# Shaping a helical minibinder against a bacterial STAS/SEC14 domain

The target is a bacterial protein containing a STAS/SEC14 domain, and the binder is a 64-residue miniprotein with three helices.

Target sequence: MSSADYSKFTKVFEGTHAVLYDCSPSVPHLAIGVWRGYFELSSKVFIDEMWRSIDFIKDRKIVAIISDHTDLKVVGNDVLEWLHANWYPNAAKHGLRIEAALDAKSAVASLSLRRMLVEAKTGKVSTPLFPTFDAAFNFCREFIKKYETDR

Starting design: SGKAGEVAELKRQHSPEEMKPIFKYMMKVFKEALKELDELGLDPELKAAVEKERDEVIAEYNKN

Here is the predicted structure of the unmutated complex.
Amino acid sequence: MSSADYSKFTKVFEGTHAVLYDCSPSVPHLAIGVWRGYFELSSKVFIDEMWRSIDFIKDRKIVAIISDHTDLKVVGNDVLEWLHANWYPNAAKHGLRIEAALDAKSAVASLSLRRMLVEAKTGKVSTPLFPTFDAAFNFCREFIKKYETDR
Amino acid sequence: SGKAGEVAELKRQHSPEEMKPIFKYMMKVFKEALKELDELGLDPELKAAVEKERDEVIAEYNKN
């Protein structure tokens, strides 16, 4: 499947590299992020969209995000370093706890993604990898139920 | 589709001058990935898949 159908969820933002969906009211505090294309630090569009996703997490009080990397094409080591220094700490600061990842189709992108997820595990955002959207969705929904109960 | 299709689309959207740094960046990413796989004492199937993608990018980039 070239892309999943997220049309039942509210699309909040659509850019070159990021498409963001809010799963409220079906599952409050759950988001879907579609991350795609070529990630480059020299791209102002890429950097602006990454910060836009942090604002989204903050403004919508997102606790868990399902990250669909199916169409992610290339991620260099410099981008991975930037994400660990900037994106993950700020996402955690604003309340993100889970990034449930779907793998990239491209072998080289998948390798980069897995390295990113392993390194993120040393921080406050848990980054499990799932074979399907449904598995990720069910995991995140149960996490949010427990998170709300224990608050 | 695949990596050949990605490069073909990039070539339609960019001048040859713009494509050169894009291609160089992609080659850097492949080189780093293959080096890491070699150092870790390989999954041969994953290495072959990455090499296949690299070769597709090279072939399509050099196509006239």

The site on the target centres on a strand running from Lys73 to Gly76, followed by Asn77. On one side lies a loop bearing Tyr38. On the other, Ser106 leads into a helix presenting Ala107, Val108, Leu111 and Arg115.

Every structure and outcome here is a computed prediction, and none has been tested experimentally. Each design mutates the current lead, initially the starting design, and is compared with it.

## 1. E53F

The predicted effect of E53F, in the binder's third helix, is strongly negative. Glu53 hydrogen-bonds to the target's Ser106 and to the backbone of Ala107 and Val108, whereas the phenylalanine design has no reliable docking geometry. The first turn of a helix exposes backbone NH groups that welcome a carboxylate. An aromatic ring cannot satisfy them, which probably explains the loss.

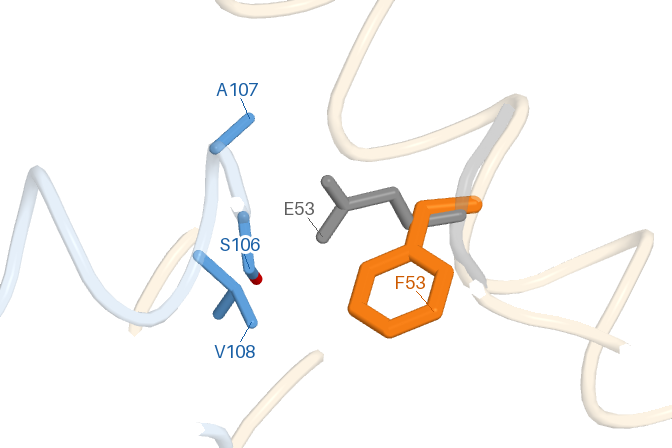
E53F overlaid on the earlier pose near Ser106, Ala107 and Val108, with the old side chain gray, the new one orange and target residues blue. In every panel, a dashed line is a polar contact in that particular model; the description keeps to bonds found in a majority of the models.

## 2. E32D and L40E

Together, E32D and L40E in the second helix have a positive predicted effect, and this design becomes the current lead. Glu32 hydrogen-bonds to and rests against the target's Asn77; the shorter aspartate only grazes it. Neither residue at binder position 40 makes lasting contact, while the binder's Tyr25 gains packing against target Gly76. These small shifts do not clearly explain the gain, and neither mutation can claim it alone.

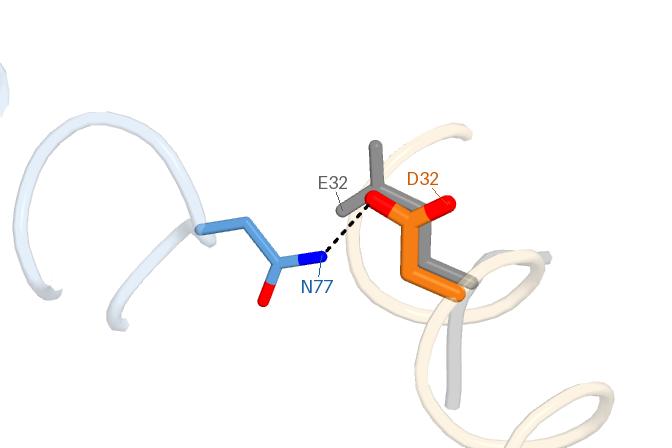
E32D beside the target's Asn77.

## 3. E6H and V29W

Combining E6H in the first helix with V29W in the second gives a strongly negative predicted effect. In the lead, Glu6 forms a salt bridge with target Lys73 and a hydrogen bond with Tyr38, and the binder's Val29 sits on target Val74. The mutant cannot be placed with confidence. Tryptophan may be too bulky to lie against the strand, but the loss of Glu6 could also contribute.

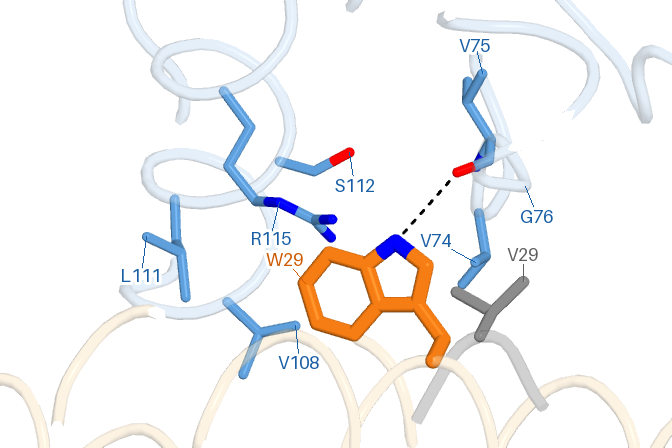
V29W with the target's Val74 to Gly76, Val108, Leu111, Ser112 and Arg115.

## 4. V29P

On its own, V29P is strongly negative in predicted effect. Val29's hydrophobic contact with the target's Val74 gives way to an uncertain binding mode. Proline lacks the amide hydrogen that a helix needs, so it probably distorts the second helix where it crosses the site.

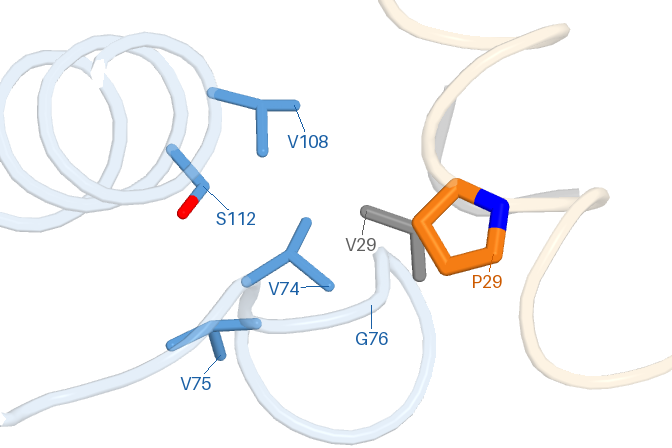
V29P near the target's Val74 to Gly76, Val108 and Ser112.

## 5. L46W and E53Y

For L46W with E53Y, both in the third helix, the predicted effect is sharply negative. Leu46 only brushes target Ala107 and Leu111, while Glu53 caps the target helix, and no dependable complex emerges once both are replaced. Tyrosine's hydroxyl may be a poor substitute for the carboxylate, although the tryptophan's share is unknown.

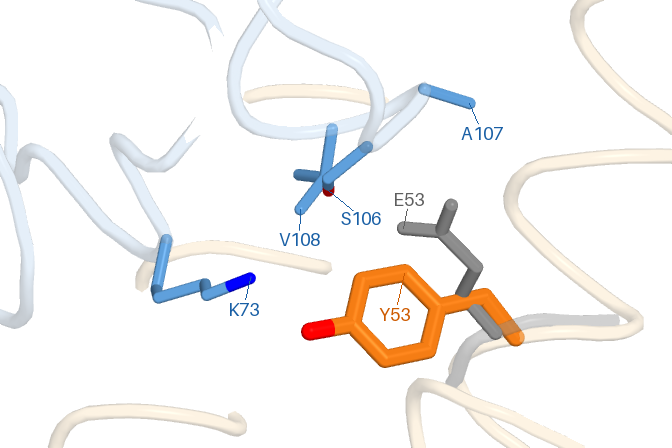
E53Y overlaid on the earlier pose, with the target's Lys73, Ser106, Ala107 and Val108.

## 6. D32Y and E53F

Pairing D32Y with E53F also produces a strongly negative predicted effect. The lead's light touch from Asp32 to target Asn77 and its hydrogen bonds from Glu53 give way to an unresolved arrangement. Since E53F alone is enough to do this, the design says little about tyrosine at position 32.

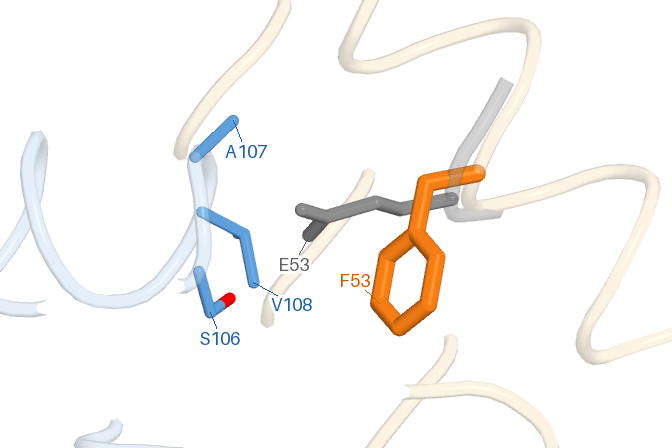
E53F overlaid on the earlier pose beside the target's Ser106, Ala107 and Val108.

## 7. Y25L and F30I

The second-helix mutations Y25L and F30I have a large negative predicted effect. Tyr25 hydrogen-bonds to the target's Asp78 and the backbone of Phe39 and Gly76, and packs against Glu40, Val74 and Gly76. The binder's Phe30 covers target Val108. The mutant finds no convincing placement. Leucine cannot make tyrosine's side-chain hydrogen bonds and isoleucine has less reach than phenylalanine, so either could be responsible.

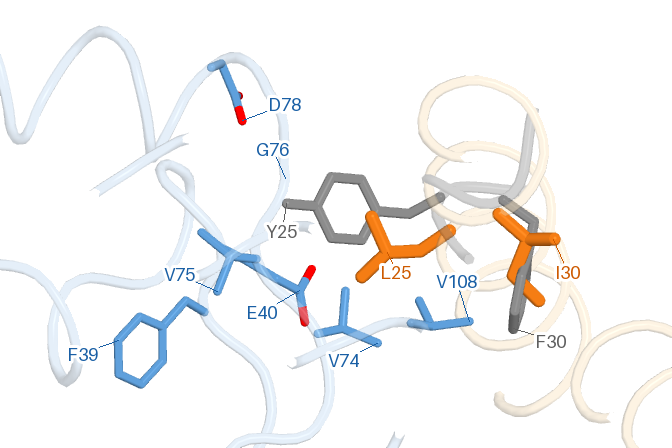
Y25L and F30I among the target's Phe39, Glu40, Val74 to Gly76, Asp78 and Val108.

## 8. E6Y

With E6Y in the first helix, the predicted effect is strongly positive, and the design takes over as the current lead. Glutamate's salt bridge to target Lys73 and hydrogen bond to Tyr38 are replaced by a ring lying against Lys73 and Val74.

Elsewhere, the binder's Ile22, Val29 and Glu53 gain packing on target Tyr38, Val75 and Val108, respectively. The binder's Lys3 loses its hydrogen bond to the Lys73 backbone, and its Tyr25 withdraws from packing on Val74 and Gly76. Lysine has a long hydrocarbon stem, and covering it is plausibly worth more here than pairing with its solvent-exposed charge.

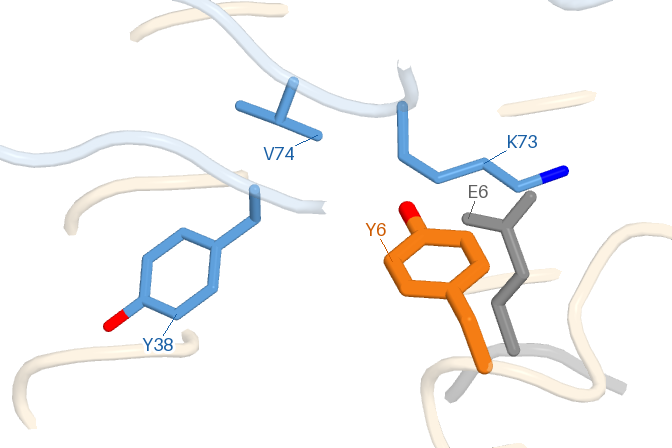
E6Y with the target's Tyr38, Lys73 and Val74.

## 9. Y6E and I22R

Y6E, accompanied by I22R in the second helix, is strongly negative in predicted effect. The restored glutamate makes no persistent contact where tyrosine covered target Lys73 and Val74. Arg22 exchanges isoleucine's packing on target Tyr38 for a salt bridge with Glu40. The binder's Leu10 and Val29 lose contact with target Tyr38 and Val75, though its Tyr25 regains Val74. The new ion pair apparently cannot repay the lost nonpolar contact.

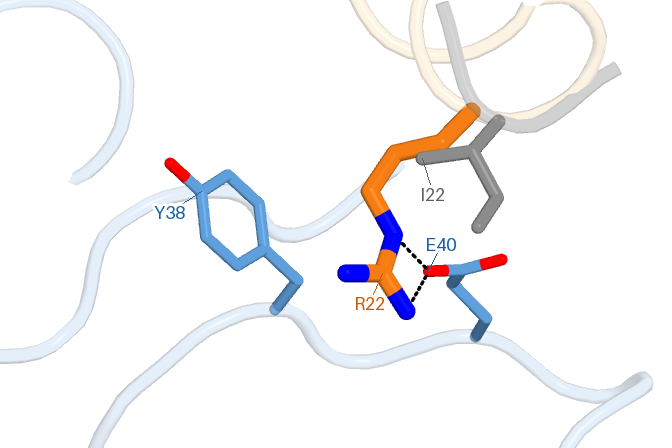
I22R near the target's Tyr38 and Glu40.

## 10. P21K and A59V

The predicted effect of P21K in the second helix and A59V in the third is neutral, so the lead stands. Neither position engages the target consistently before or after mutation, which probably accounts for the tolerance. The binder's Tyr25 stops packing on target Glu40 at no evident cost.

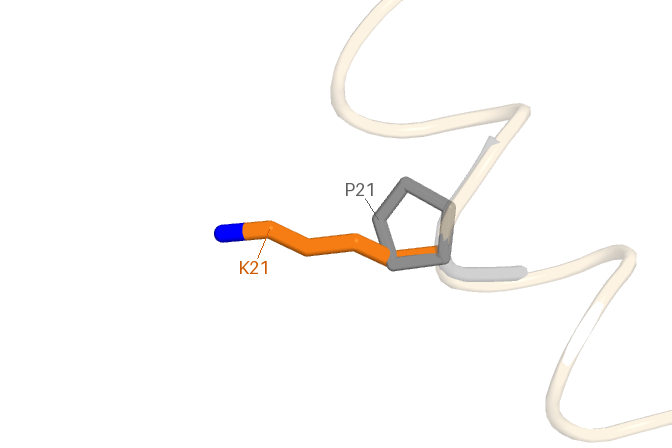
P21K, with no target residue near enough to be drawn.

## 11. Y6H and I22V

A strongly negative predicted effect follows from Y6H with I22V. Histidine packs on target Tyr38 and Lys73 but gives up tyrosine's contact with Val74, while valine keeps isoleucine's contact with Tyr38. The binder's Lys3 re-engages Lys73 and its Tyr25 returns to Val74, but Glu53 loses packing on target Val108. The contacts do not readily explain so large a drop; both replacements offer less hydrophobic surface, which may matter.

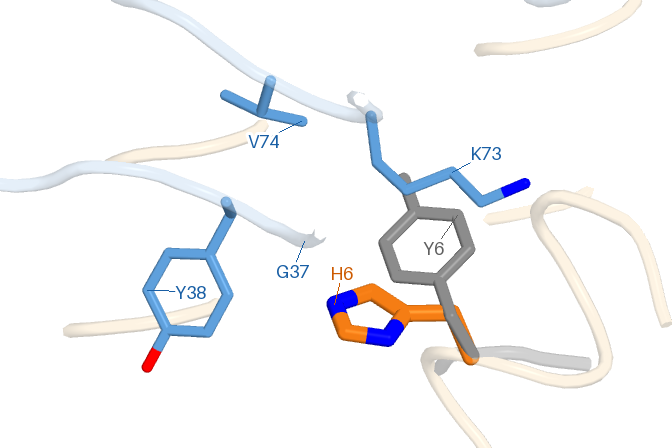
Y6H with the target's Gly37, Tyr38, Lys73 and Val74.

## 12. K3V

K3V, in the first helix, has an essentially neutral predicted effect and is not adopted. Valine packs against target Lys73, which lysine scarcely reached. The binder's Tyr6 adds packing on target Gly37 and Tyr38 and a hydrogen bond to the Tyr38 backbone, while Glu53 loses packing on target Val108. New contacts do not necessarily make a better design.

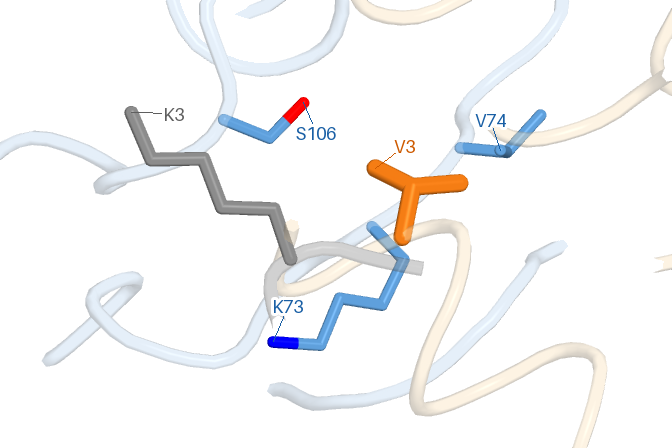
K3V near the target's Lys73, Val74 and Ser106, with the old binder overlaid on the new pose.

## 13. K3V and Y25G

When K3V is joined by Y25G, the predicted effect is positive, and both mutations pass into the current lead. Val3 and Tyr6 make the same gains as with K3V alone. Gly25 merely skims target Tyr38, surrendering tyrosine's packing there and its hydrogen bonds to Phe39, Gly76 and Asp78. Packing from the binder's Leu10 to Tyr38 and Glu53 to Val108 also disappears.

Because K3V alone is neutral, Y25G appears to make the difference in this background. The contacts do not show why, though removing the ring might let the helix settle more comfortably.

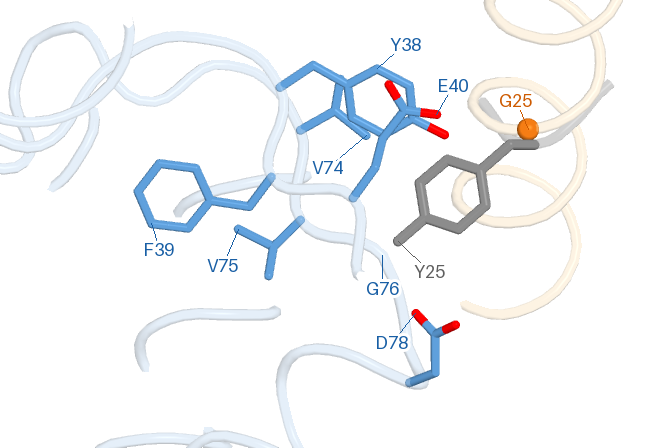
Y25G facing the target's Tyr38 to Glu40, Val74 to Gly76 and Asp78.

## 14. D32L

For D32L the predicted effect is negligible, leaving the lead unchanged. Asp32, which in this lead hydrogen-bonds to target Asn77, becomes a leucine that packs against it. The backbone of binder Lys28 picks up a hydrogen bond to Asn77, and Val29 reaches target Gly76. These contacts may offset the lost bond.

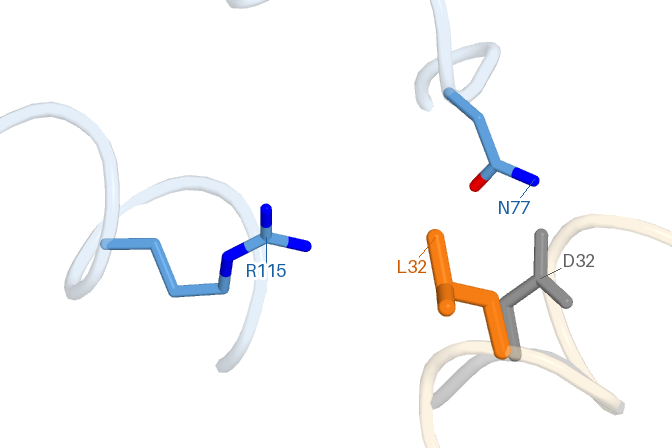
D32L beside the target's Asn77 and Arg115.

## 15. G2S and Y6L

G2S, in the N-terminal loop, and Y6L are jointly neutral in predicted effect and are not kept. Serine packs on target Lys73, which glycine hardly touched. Leucine preserves tyrosine's packing on target Gly37, Tyr38 and Lys73 without its hydrogen bond. The binder's Val3 and Met26 lose contact with Lys73 and Val74, respectively. Position 6 thus seems to need nonpolar bulk more than an aromatic ring.

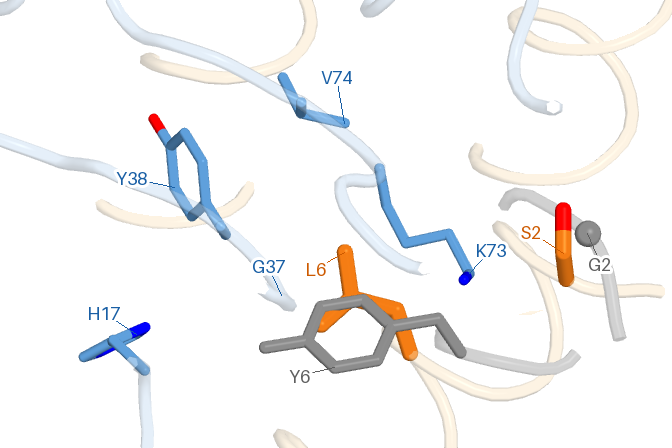
Y6L and G2S with the target's His17, Gly37, Tyr38, Lys73 and Val74.

## 16. M26D and L46Y

The predicted effect is heavily negative for M26D in the second helix with L46Y in the third. Met26 packs on target Tyr38 and Val74, and its backbone hydrogen-bonds to Tyr38. Leu46 lies at the fringe, near target Ala107, Leu111 and Arg114. The mutant has no well-defined bound position. Placing a charge on a hydrophobic patch is a likely cause, but the tyrosine cannot be excluded.

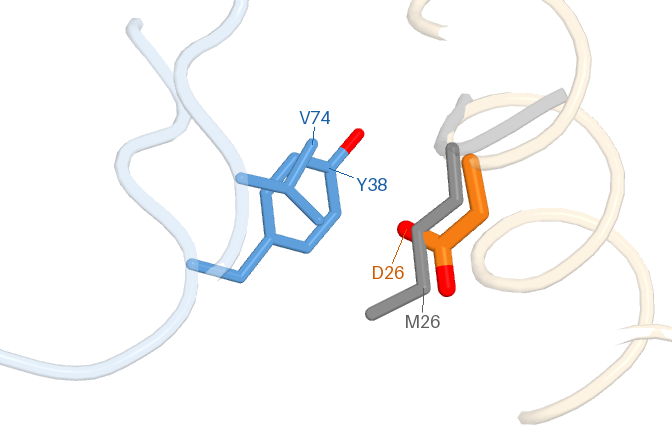
M26D overlaid on the earlier pose beside the target's Tyr38 and Val74.

## 17. G2S and D32E

Introducing G2S with D32E has no appreciable predicted effect, and the lead is retained. Ser2 turns glycine's faint contact with target Lys73 into a hydrogen bond. Glu32 keeps aspartate's hydrogen bond to target Asn77 and adds packing. Such polar contacts probably gain little because water can supply similar bonds.

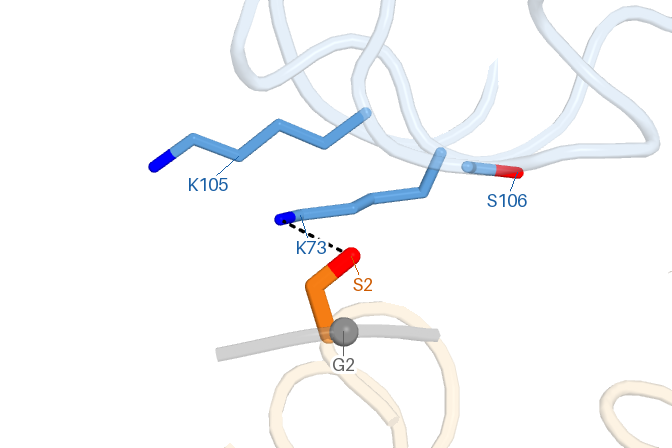
G2S near the target's Lys73, Lys105 and Ser106.

## 18. D32P

D32P carries a strongly negative predicted effect. Aspartate's hydrogen bond to target Asn77 is removed, and the binder's placement becomes unreliable. Leucine also lacks that bond yet is tolerated, so disruption of the second helix by proline is the likelier cause.

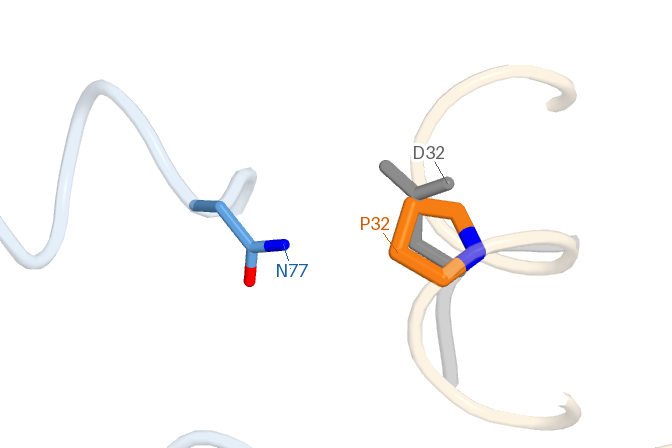
D32P next to the target's Asn77.

## 19. V3Y and E53P

Made together, V3Y and E53P give a large negative predicted effect. In the lead, Val3 rests on target Lys73 and Glu53 bonds to Ser106, Ala107 and Val108; the mutant yields no trustworthy complex. Proline removes the capping carboxylate and may bend the third helix, though the contribution of Tyr3 is not separated.

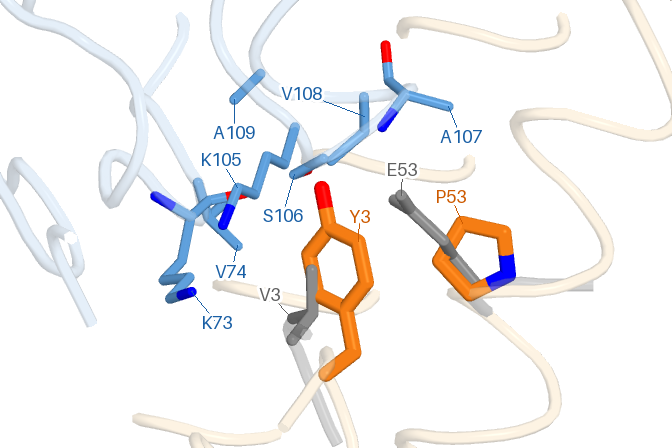
V3Y and E53P overlaid on the earlier pose, with the target's Lys73, Val74 and Lys105 to Ala109.

## What the target asks of a binder

The best design overall is design 13, carrying K3V, E6Y, Y25G, E32D and L40E. It is predicted to be far better than the start, with a confidently modelled interface.

Final sequence: SGVAGYVAELKRQHSPEEMKPIFKGMMKVFKDALKELDEEGLDPELKAAVEKERDEVIAEYNKN

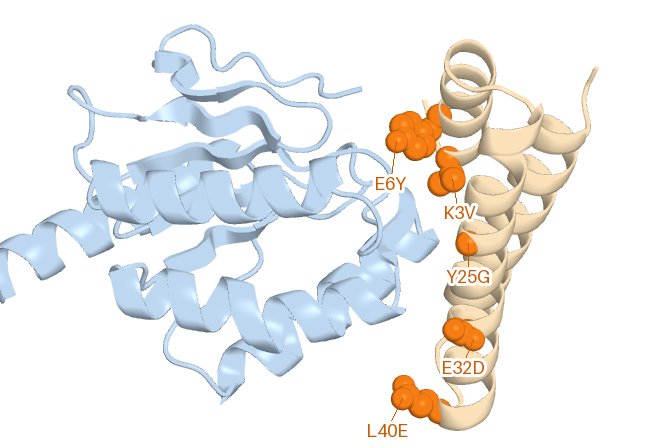
The final complex, with the target pale blue, the binder pale orange and side chains that differ from the start shown as orange spheres.

The predictions favor nonpolar cover over the target's Tyr38 and its Lys73 to Val75 strand. Binder position 6 suits tyrosine, with leucine tolerated, supported by the hydrophobic Ile22, Met26 and Val29. At the target's helix, they favor keeping the binder's Glu53 to accept hydrogen bonds from Ser106 and the exposed backbone.

The binder's Phe30, Leu37 and Val50 cover target Ala107, Val108 and Leu111, and its Glu36 pairs with Arg115, although none of these is tested alone. Glycine is preferred to tyrosine at binder position 25 alongside Val3, and position 32 accepts aspartate, glutamate or leucine.

The predictions disfavor replacing Glu53 with a ring and putting proline at positions 29 or 32. With less certainty, since the mutations come in pairs, they also argue against histidine at 6, charge at 22 or 26, and tryptophan at 29.